# A minibinder against bacterial peptide deformylase

Target, a bacterial peptide deformylase: MSEQPAATTEHPVAAWSEDDLGVEGRVLDVVRAPAVVLSTVGEPVDPCSPDSVQLAADLVATMRVSPGCVGLAAPQVGVSAQMFCVDVSEHPKTRGHHGTFVLCNAEVVASSRNEKAREGCMSVPDLTGDVKRASRLTVRGRLPGTGEEVEIETSAFEARALQHEIDHCQGLLFVDRAAGAHAIYSRKTYL

Starting design, an 86-residue minibinder: MSSEEIATLKRLLEQLQESQEIIIKLLIEVQDSPDKKEREELFRVFKRLSKLIRLVARRLNGGSSFIDPEDSDSDDEDEEDEKYYF

The two are predicted to dock like this:
């Protein structure tokens, strides 16, 4: 059961607000494996810096124009930084979510219950894979702009998305998490 | 590290990336193949190259952060309920 409908009636403290940050996002190119930035541990960022605020806006803008994209990490746009955005609100398997948000320097502080499900990634566009992730998760990170530390307790598809994006910031792709070749599939046209 | 060693590692990284690009293309081509052993071998090569690229990139960048997902999520997940050391 989703613990909160708040993303539809009130935005969580993590929710993205371009008006509060005063910047306009730019649509960036998404890099593909095996670009080295995707295999590099991202640098921690100063969440309050203008560069971090601009990057946050760029990630959100890029995610929003990309069909089917529910998360995007800085390494996927060629920037070796610990920052990503997520919005799983439109995904049919989502059971609860926090709307659109960006986290800097995020880390998993609690996780439990493993669940296997299919993942895809804009940086590996020709493959999908079945990946085991925690289905209950608590992530701690900082908001771009204010630098406010937040903890997000989440589950199900949003928990999966967060782990996927945190992995990107650590130089990992979903293929690195797959149990074996039997878990990897060709990604055909399916829109 | 000397400037010569740095240049050598950068060249190695470039070569590993070129090899990985080829492996990705091969892995995509064989996903519809009935040859399970070939798919398994290419996947294993892909994962090993990915790990090597990460190690070389970390060496060049002086990073201390390290994540190694190798085999912690293998088919023996039940056995992985085992233990953690602090």
């Amino acid at each position: 059961m989703s613990e909160q409908p708040a993303a539809t009636t009130e935005h969580p403290v993590a929710a993205w607000s371009e008006d509060d940050l005063g910047v306009e996002g730019r649509v960036l190119d998404v890099v593909r494996a095996p670009a080295v930035v995707l295999s590099t541990v991202g640098e921690p960022v100063d969440p309050c810096s203008p560069d971090s605020v601009q990057l946050a806006a760029d990630l959100v803008a890029t995610m929003r124009v990309s069909p089917g994209c529910v998360g995007l990490a800085a390494p996927q746009v060629g920037v070796s930084a610990q920052m990503f955005c997520v919005d799983v609100s439109e995904h049919p398997k989502t059971r609860g979510h926090h709307g659109t948000f960006v986290l800097c320097n995020a880390e998993v502080v609690a996780s439990s219950r493993n669940e296997k499900a299919r993942e895809g990634c804009m940086s590996v566009p020709d493959l999908t894979g079945d990946v085991k992730r925690a289905s209950r998760l608590t992530v701690r990170g900082r908001l771009p702009g204010t630098g406010e530390e937040v903890e997000i307790e989440t589950s199900a598809f949003e928990a999966r998305a967060l782990q996927h994006e945190i992995d990107h910031c650590q130089g990992l792709l979903f293929v690195d998490r797959a149990a074996g070749a039997h878990a990897i599939y060709s990604r055909k046209t399916y829109l | 590290m000397s400037s010569e060693e740095i240049a050598t590692l950068k060249r190695l990284l470039e070569q590993l990336q070129e090899s990985q690009e080829i492996i990705i293309k091969l892995l995509i081509e064989v996903q519809d193949s009935p040859d399970k052993k070939e798919r398994e071998e290419l996947f294993r090569v892909f994962k090993r190259l990915s790990k090597l690229i990460r190690l070389v990139a970390r060496r060049l960048n002086g990073g201390s952060s390290f994540i190694d997902p190798e085999d912690s999520d293998s088919d023996d997940e039940d056995e992985e309920d085992e233990k953690y050391y602090f």

The binder meets the target mainly through two helices. Helix 1 runs past the target's Ala33, Pro34 and Val36 toward Asp126, Leu127, Ile184 and Ser186. Helix 2 lies against the target's stretch from Leu172 to Ala181, where binder Lys47 and Arg54 meet Asp176. A loop and an acidic tail containing a third helix follow. All structures and binding outcomes here come from a predictive model, and none is measured.

## Helix 2 and the target around Asp176

Trial 1 makes R39Y+K47Q+E77Q, which is predicted to be damaging. In the starting design, binder Lys47 lies against target Asp176 and hydrogen-bonds to the backbone of Asp176 and Ala178. Binder Arg39 only grazes target Ala181, and Glu77 has no lasting partner. The variant cannot be placed reliably. Losing lysine's reach and charge is a plausible cause, but the changes cannot be separated.

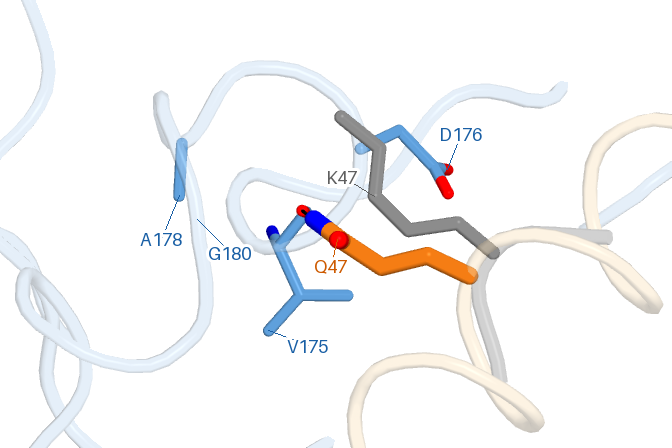
K47Q near target Asp176 and Ala178, with the old side chain gray, the new one orange and target residues blue. Here and below, any dashes link polar atoms that lie close in one sampled model; the text goes by what most predictions agree on, which may be fewer bonds.

Trial 2 makes F46R, and predicted affinity stays about level. Binder Phe46 rests on target Val175, a natural nonpolar pairing. With arginine the model settles on no dependable pose, so the contacts cannot explain why a charged replacement is tolerated. The starting design remains the running best.

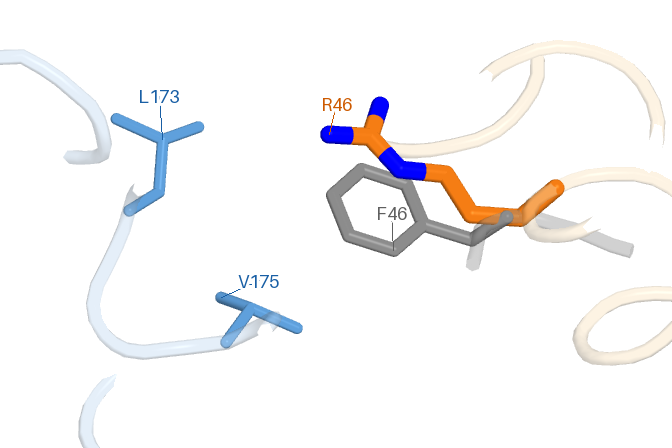
F46R overlaid on the earlier pose, beside target Leu173 and Val175.

## The loop and helix 1

In trial 3, S65K+I67V+E77S is predicted to be harmless. The binder loop gives up Ser65's faint touch on target Val41 and Ile67's contact with Gln170, while the new Ser77 brushes target Lys116. These contacts appear peripheral. With no gain, the changes are not kept.

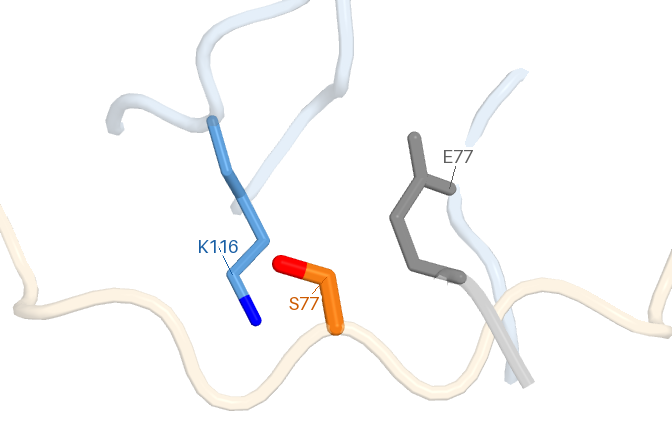
E77S near target Lys116, with the old binder overlaid on the new pose.

Trial 4, L13F+I53H+P69H, is predicted to be tolerated. Binder Leu13 leaves target Val36, position 53 stops brushing Ser39, and His69 keeps none of proline's contacts with target Leu172, Asp176 and Arg177. The pose shifts: helix 1 loses some of its hold on the target's Ala33–Val36 patch, while binder Gln20, Ile28 and Gln31 find target Ala181, Ala33 and Pro125, respectively. Gains may offset losses, and the running best stands.

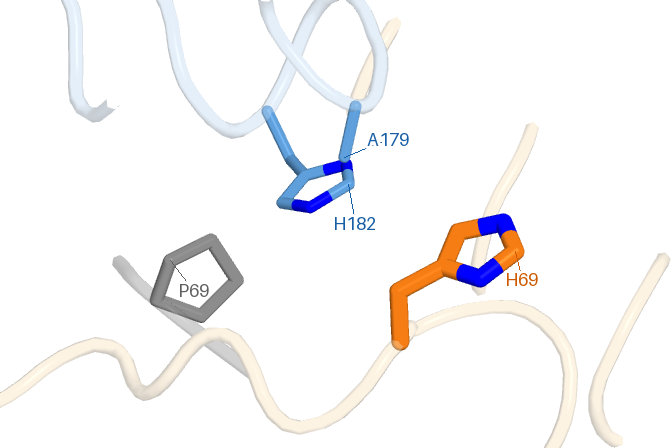
P69H near target Ala179 and His182, with the old binder overlaid on the new pose.

Q20V, in trial 5, is expected neither to help nor to hurt. Valine sits against target Pro34 as glutamine does, suggesting that this contact needs no amide group. Binder Gln17 slips off target Val36 and Ile24 off Ala33. The change is set aside.

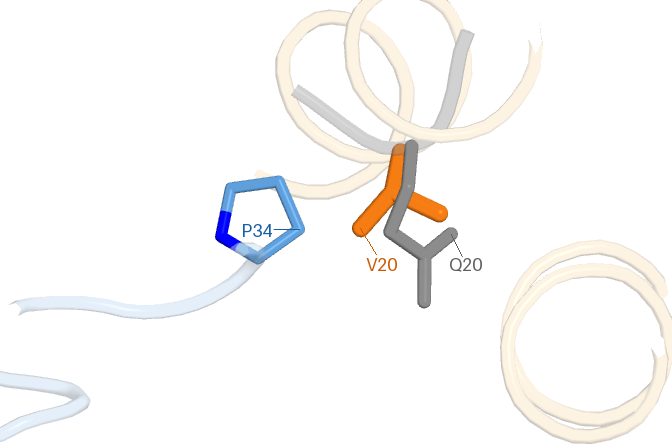
Q20V beside target Pro34.

## Along the face of helix 2

Trial 6 introduces E21Y+R39W+K47Y, and the design is less likely to bind, by the model. Aromatic rings replace binder Glu21 on target Pro34, Arg39 near Ala181 and Lys47 at Asp176, and no trustworthy pose emerges. Tyrosine cannot offer backbone carbonyls the flexible, charged tip of lysine. However, position 39 also changes in both this trial and trial 1, so Lys47 is only a suspect.

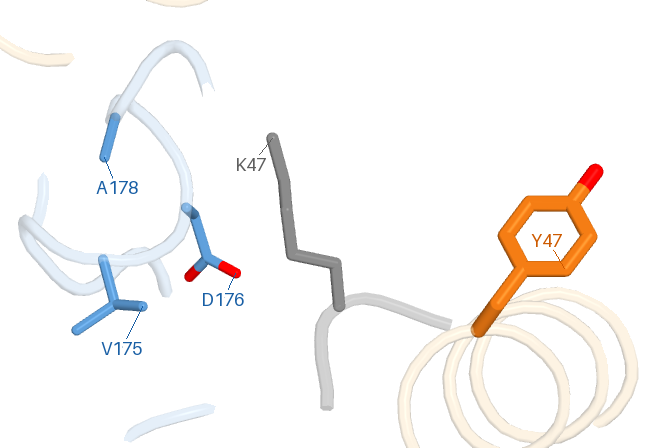
K47Y overlaid on the earlier pose, near target Val175, Asp176 and Ala178.

With F46H in trial 7, predicted affinity falls. Histidine puts a smaller, more polar ring where binder Phe46 meets target Val175, and the variant's placement is uncertain. Polarity alone is a poor explanation, since arginine is tolerated here. The starting design is still the running best.

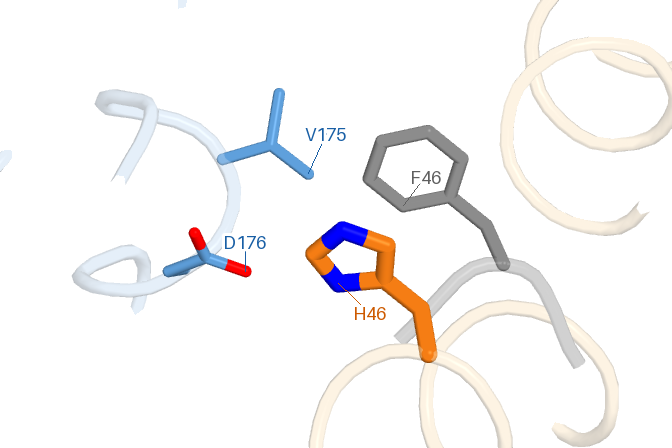
F46H near target Val175 and Asp176.

Trial 8 makes A57I, which is predicted to be strongly advantageous. Binder Ala57 scarcely reaches target Val36 and Thr40, whereas isoleucine fits against both and against Ser39. The longer, branched side chain probably fills a gap and buries nonpolar surface beside the patch that helix 1 already uses. As the only change, it earns the credit, and this design becomes the running best.

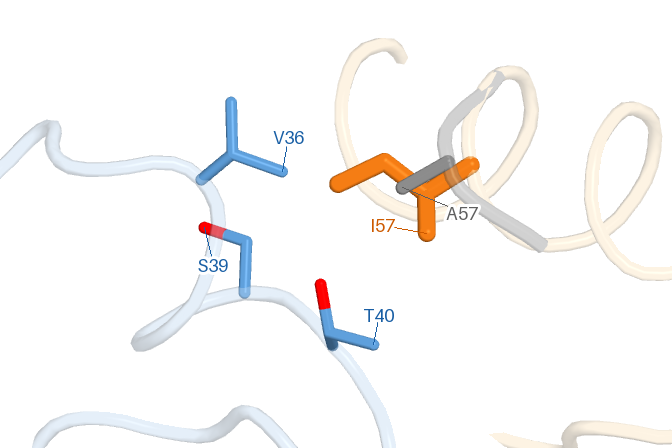
A57I among target Val36, Ser39 and Thr40.

## The tail and the surface around Ile184

Trial 9, D75E+Y84W+F86M, leaves predicted affinity essentially unchanged. In the running best, the binder's tail reaches another part of the target. Trp84 keeps tyrosine's contacts with target Gly68, Val70, His91 and Pro92, adding Glu90 and a backbone hydrogen bond to Arg187. Met86, like phenylalanine, lies against target Phe157, Arg160, Ala161 and His164, but trades Val70 for Glu119. Binder Glu75 just touches target Lys116. Bulky residues replace bulky residues to no net benefit, and none is kept.

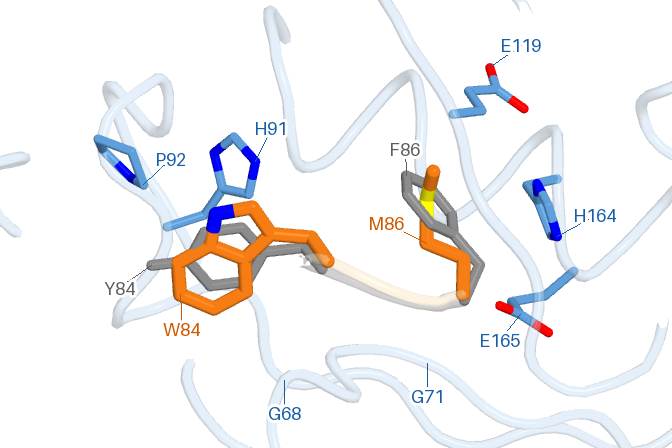
F86M and Y84W near target Gly68, His91, Pro92, Glu119 and His164.

In trial 10, Q31A+P69V+Y85R is expected to help. Binder Gln31 contacts target Leu127, Ile184 and Ser186; the smaller alanine sits against Tyr185 and Ser186, and neighboring binder Asp32 gains a hydrogen bond to Ser186. Binder Val69 rests on target Arg177, which proline only skims in the running best. Arg85 loses all of tyrosine's contacts, including those with target Cys121, Met122, Arg187 and Leu191 and the backbone hydrogen bonds to Gly68 and Val70.

That tail attachment therefore seems dispensable. A closer fit at the end of helix 1 could explain the gain, though no change is isolated. All three join A57I in the new running best.

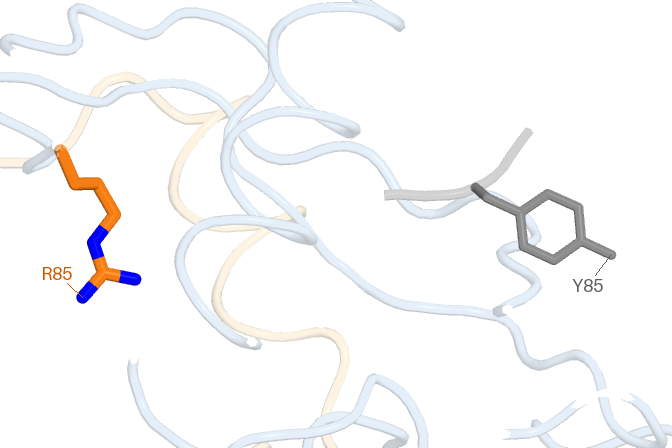
Y85R with the old binder overlaid on the new pose and no target residue near enough to draw.

Trial 11 tries F43Y+E77T+K83G, predicted to be tolerated. Binder Tyr43 stays against target Gly180, Ala181 and Ile184 and adds hydrogen bonds to the backbone of Val175 and Ala178, while binder Lys47 loses its bond to the Asp176 backbone. In the tail, Thr77 meets target Lys116 and Asp130, Gly83 hydrogen-bonds through its backbone to Arg187, and Glu79 forms a salt bridge with target Lys93. The added contacts bring no predicted gain, so the running best holds.

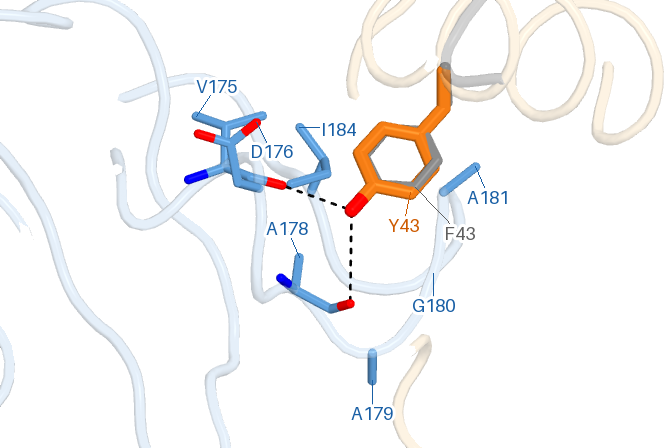
F43Y near target Val175, Ala178, Gly180, Ala181 and Ile184.

## Contacts near Val175, Arg187 and Leu127

F46Y, in trial 12, is predicted to be very harmful. Binder Tyr46 keeps the contact with target Val175 and adds a hydrogen bond to Asp176, while binder Ile24 comes away from target Pro34. The hydroxyl may disturb the seating of the helices, although that is uncertain, given arginine's neutral result in the starting design. An extra hydrogen bond evidently need not improve a design, and Phe46 stays.

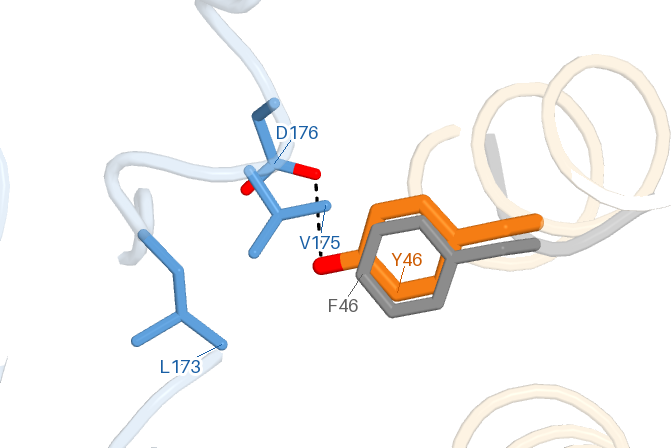
F46Y beside target Leu173, Val175 and Asp176.

Trial 13 takes K83G alone, and it is predicted to be harmless. Binder Lys83 has no stable partner, and glycine only grazes target Gly68, Arg187 and Leu191. Binder Ile67 gains target Leu172 and Glu77 makes a backbone hydrogen bond to Lys116, but binder Asp78 approaches the like-charged target Asp130. The tail seems to rearrange with little consequence, and the change is dropped.

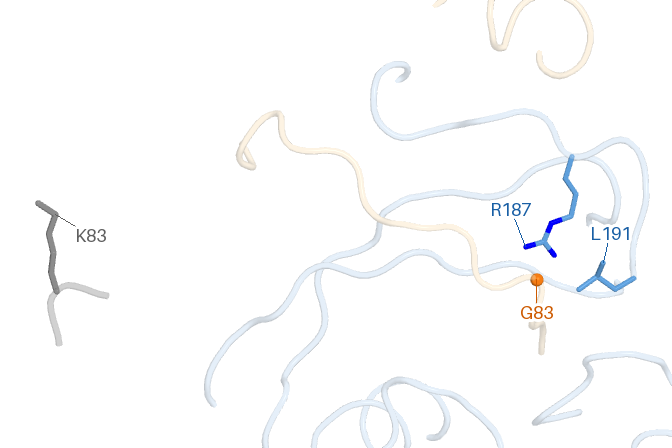
K83G near target Arg187 and Leu191, with the old binder overlaid on the new pose.

Under E21A+L27Y+D73I, trial 14, predicted affinity falls sharply. In the running best, binder Glu21 leans on target Pro34, while Leu27 and Asp73 make only glancing contact with target Leu127 and Ala179. The variant has no reliable pose. Shortening position 21 could weaken the cover over Pro34, or the bulkier replacements could crowd the interface; the trial cannot distinguish these.

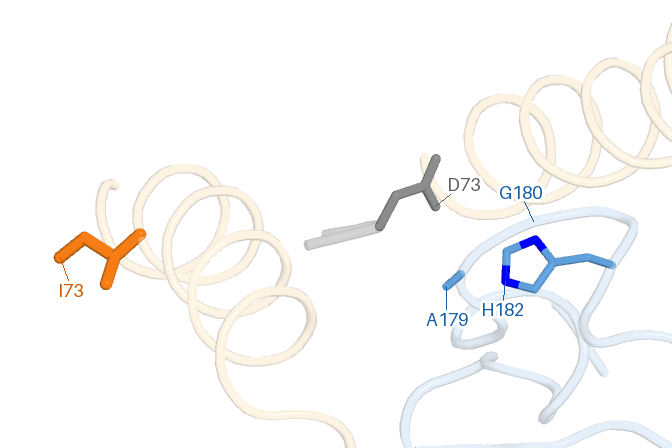
D73I overlaid on the earlier pose, near target Ala179, Gly180 and His182.

Trial 15 combines I28L+I57S+D71N and is expected to hurt badly. Binder Ile28 lies against target Asp126 and Leu127, Ile57 against Val36, Ser39 and Thr40, and Asp71 at the edge of Ala178 and Ala179. The model cannot position the variant with confidence. Small, polar serine presumably gives up the fit gained in trial 8, but the reshaped side chain at position 28 may also contribute.

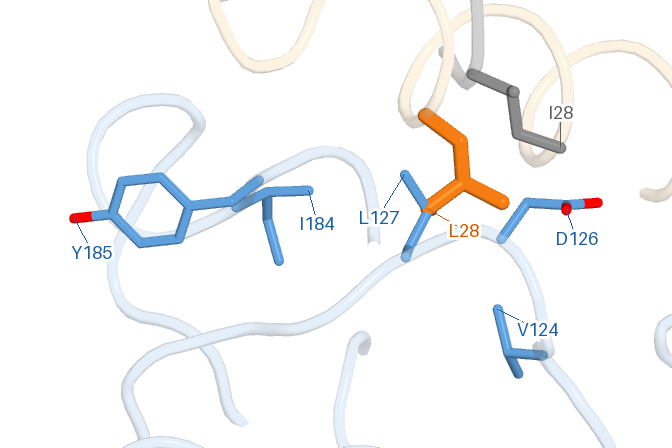
I28L overlaid on the earlier pose, near target Val124, Asp126, Leu127 and Ile184.

## The Val175–Ala181 backbone and the Leu127 edge

Trial 16 tests F43Y by itself, and the design is about as likely to bind, by the model. As in trial 11, binder Tyr43 hydrogen-bonds to the backbone of target Val175 and Ala178, and Lys47 loses its bond to the Asp176 backbone. This looks like an even exchange along one stretch of target. The running best retains phenylalanine.

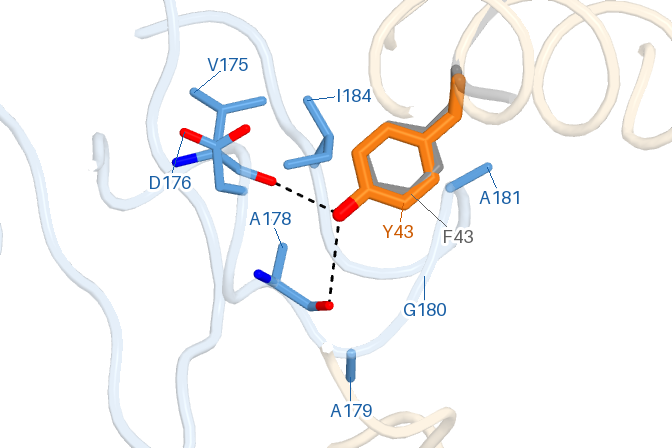
F43Y against the target's Val175–Ala181 stretch and Ile184.

Trial 17, F43Y+K47H+I67V, is predicted to be damaging. Binder Tyr43 behaves as before, and position 67 has no consistent target contact with either residue. Binder His47 still touches target Asp176 and bonds to its backbone, but lacks lysine's bond to Ala178. Since F43Y alone is tolerated and I67V appears in the neutral trial 3, the shorter, mostly uncharged histidine is the likeliest cause.

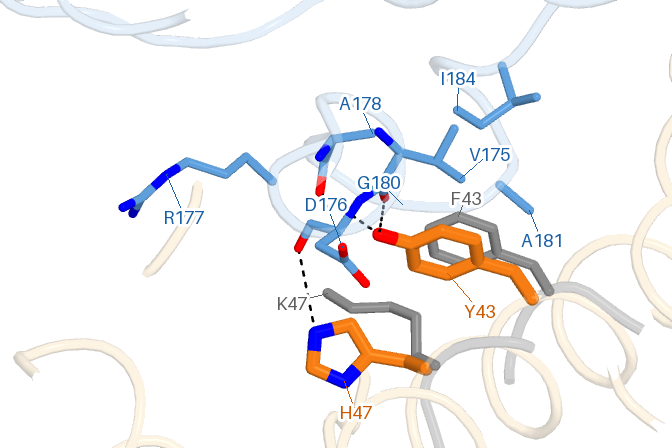
F43Y and K47H near target Val175, Asp176, Ala178 and Ile184.

In trial 18, E21A+I28V+D78E lowers predicted affinity greatly. Binder Ala21 still touches target Pro34, Val28 still meets Asp126 and Leu127, and Glu78 skims target Arg118 and Asp130. Elsewhere, binder Ile24 loses target Pro34 and Ser50 loses its hydrogen bond to Asp176. Trimming two side chains on helix 1 may loosen the whole fit. E21A also appears in trial 14, but neither trial isolates it.

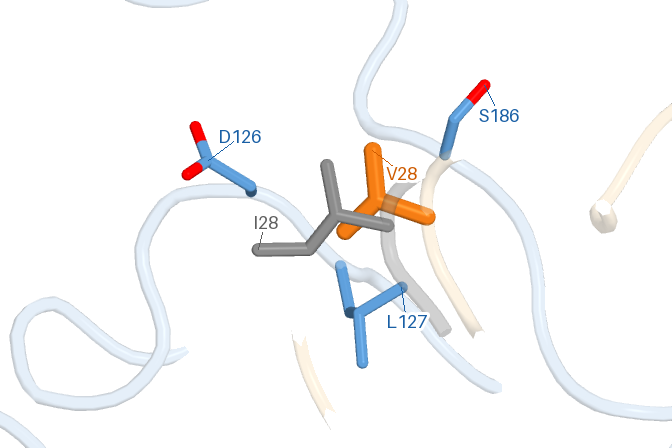
I28V near target Asp126, Leu127 and Ser186.

## What the target wants

The best design overall comes from trial 10 and carries Q31A+A57I+P69V+Y85R. It is far more likely to bind than the starting design, by the model, and its interface is predicted with confidence.

Final sequence: MSSEEIATLKRLLEQLQESQEIIIKLLIEVADSPDKKEREELFRVFKRLSKLIRLVIRRLNGGSSFIDVEDSDSDDEDEEDEKYRF

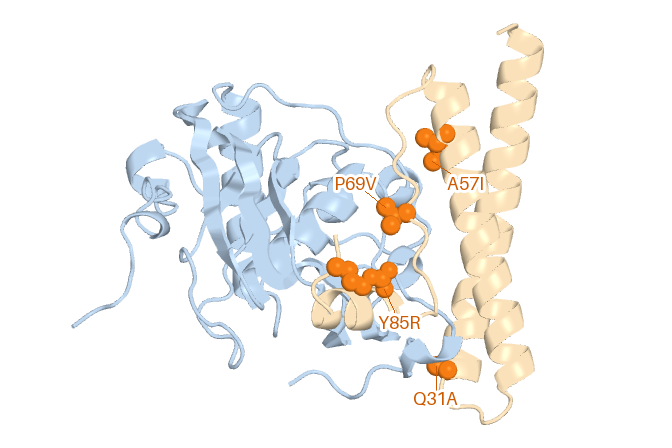
The whole final complex, with the target pale blue, the binder pale orange and side chains that differ from the start as orange spheres.

The predictions favor a close fit along both main helices. The clearest preference is for a substantial nonpolar side chain, here isoleucine, at binder position 57 against target Val36, Ser39 and Thr40. On helix 1, Gln17, Gln20, Glu21 and Ile24 cover the target's Ala33–Val36 patch, with valine also acceptable at position 20, and Ile28 meets Asp126 and Leu127. Binder Ala31 and Asp32 at target Ser186, and Val69 on Arg177, belong to the favored design, though their separate contributions are unknown.

On helix 2, the predictions favor an aromatic ring at position 43 over target Gly180, Ala181 and Ile184, and keeping Phe46 on Val175. Target Asp176 is served by polar and positive binder residues: Lys47 at its backbone, Ser50 through a hydrogen bond and Arg54 through a salt bridge.

The predictions argue against histidine or tyrosine at position 46. Less certainly, since the evidence comes from combined changes, they argue against replacing Lys47 or Ile28 and against shrinking Glu21 or Ile57. Extra hydrogen bonds and tail contacts bring no dependable predicted benefit.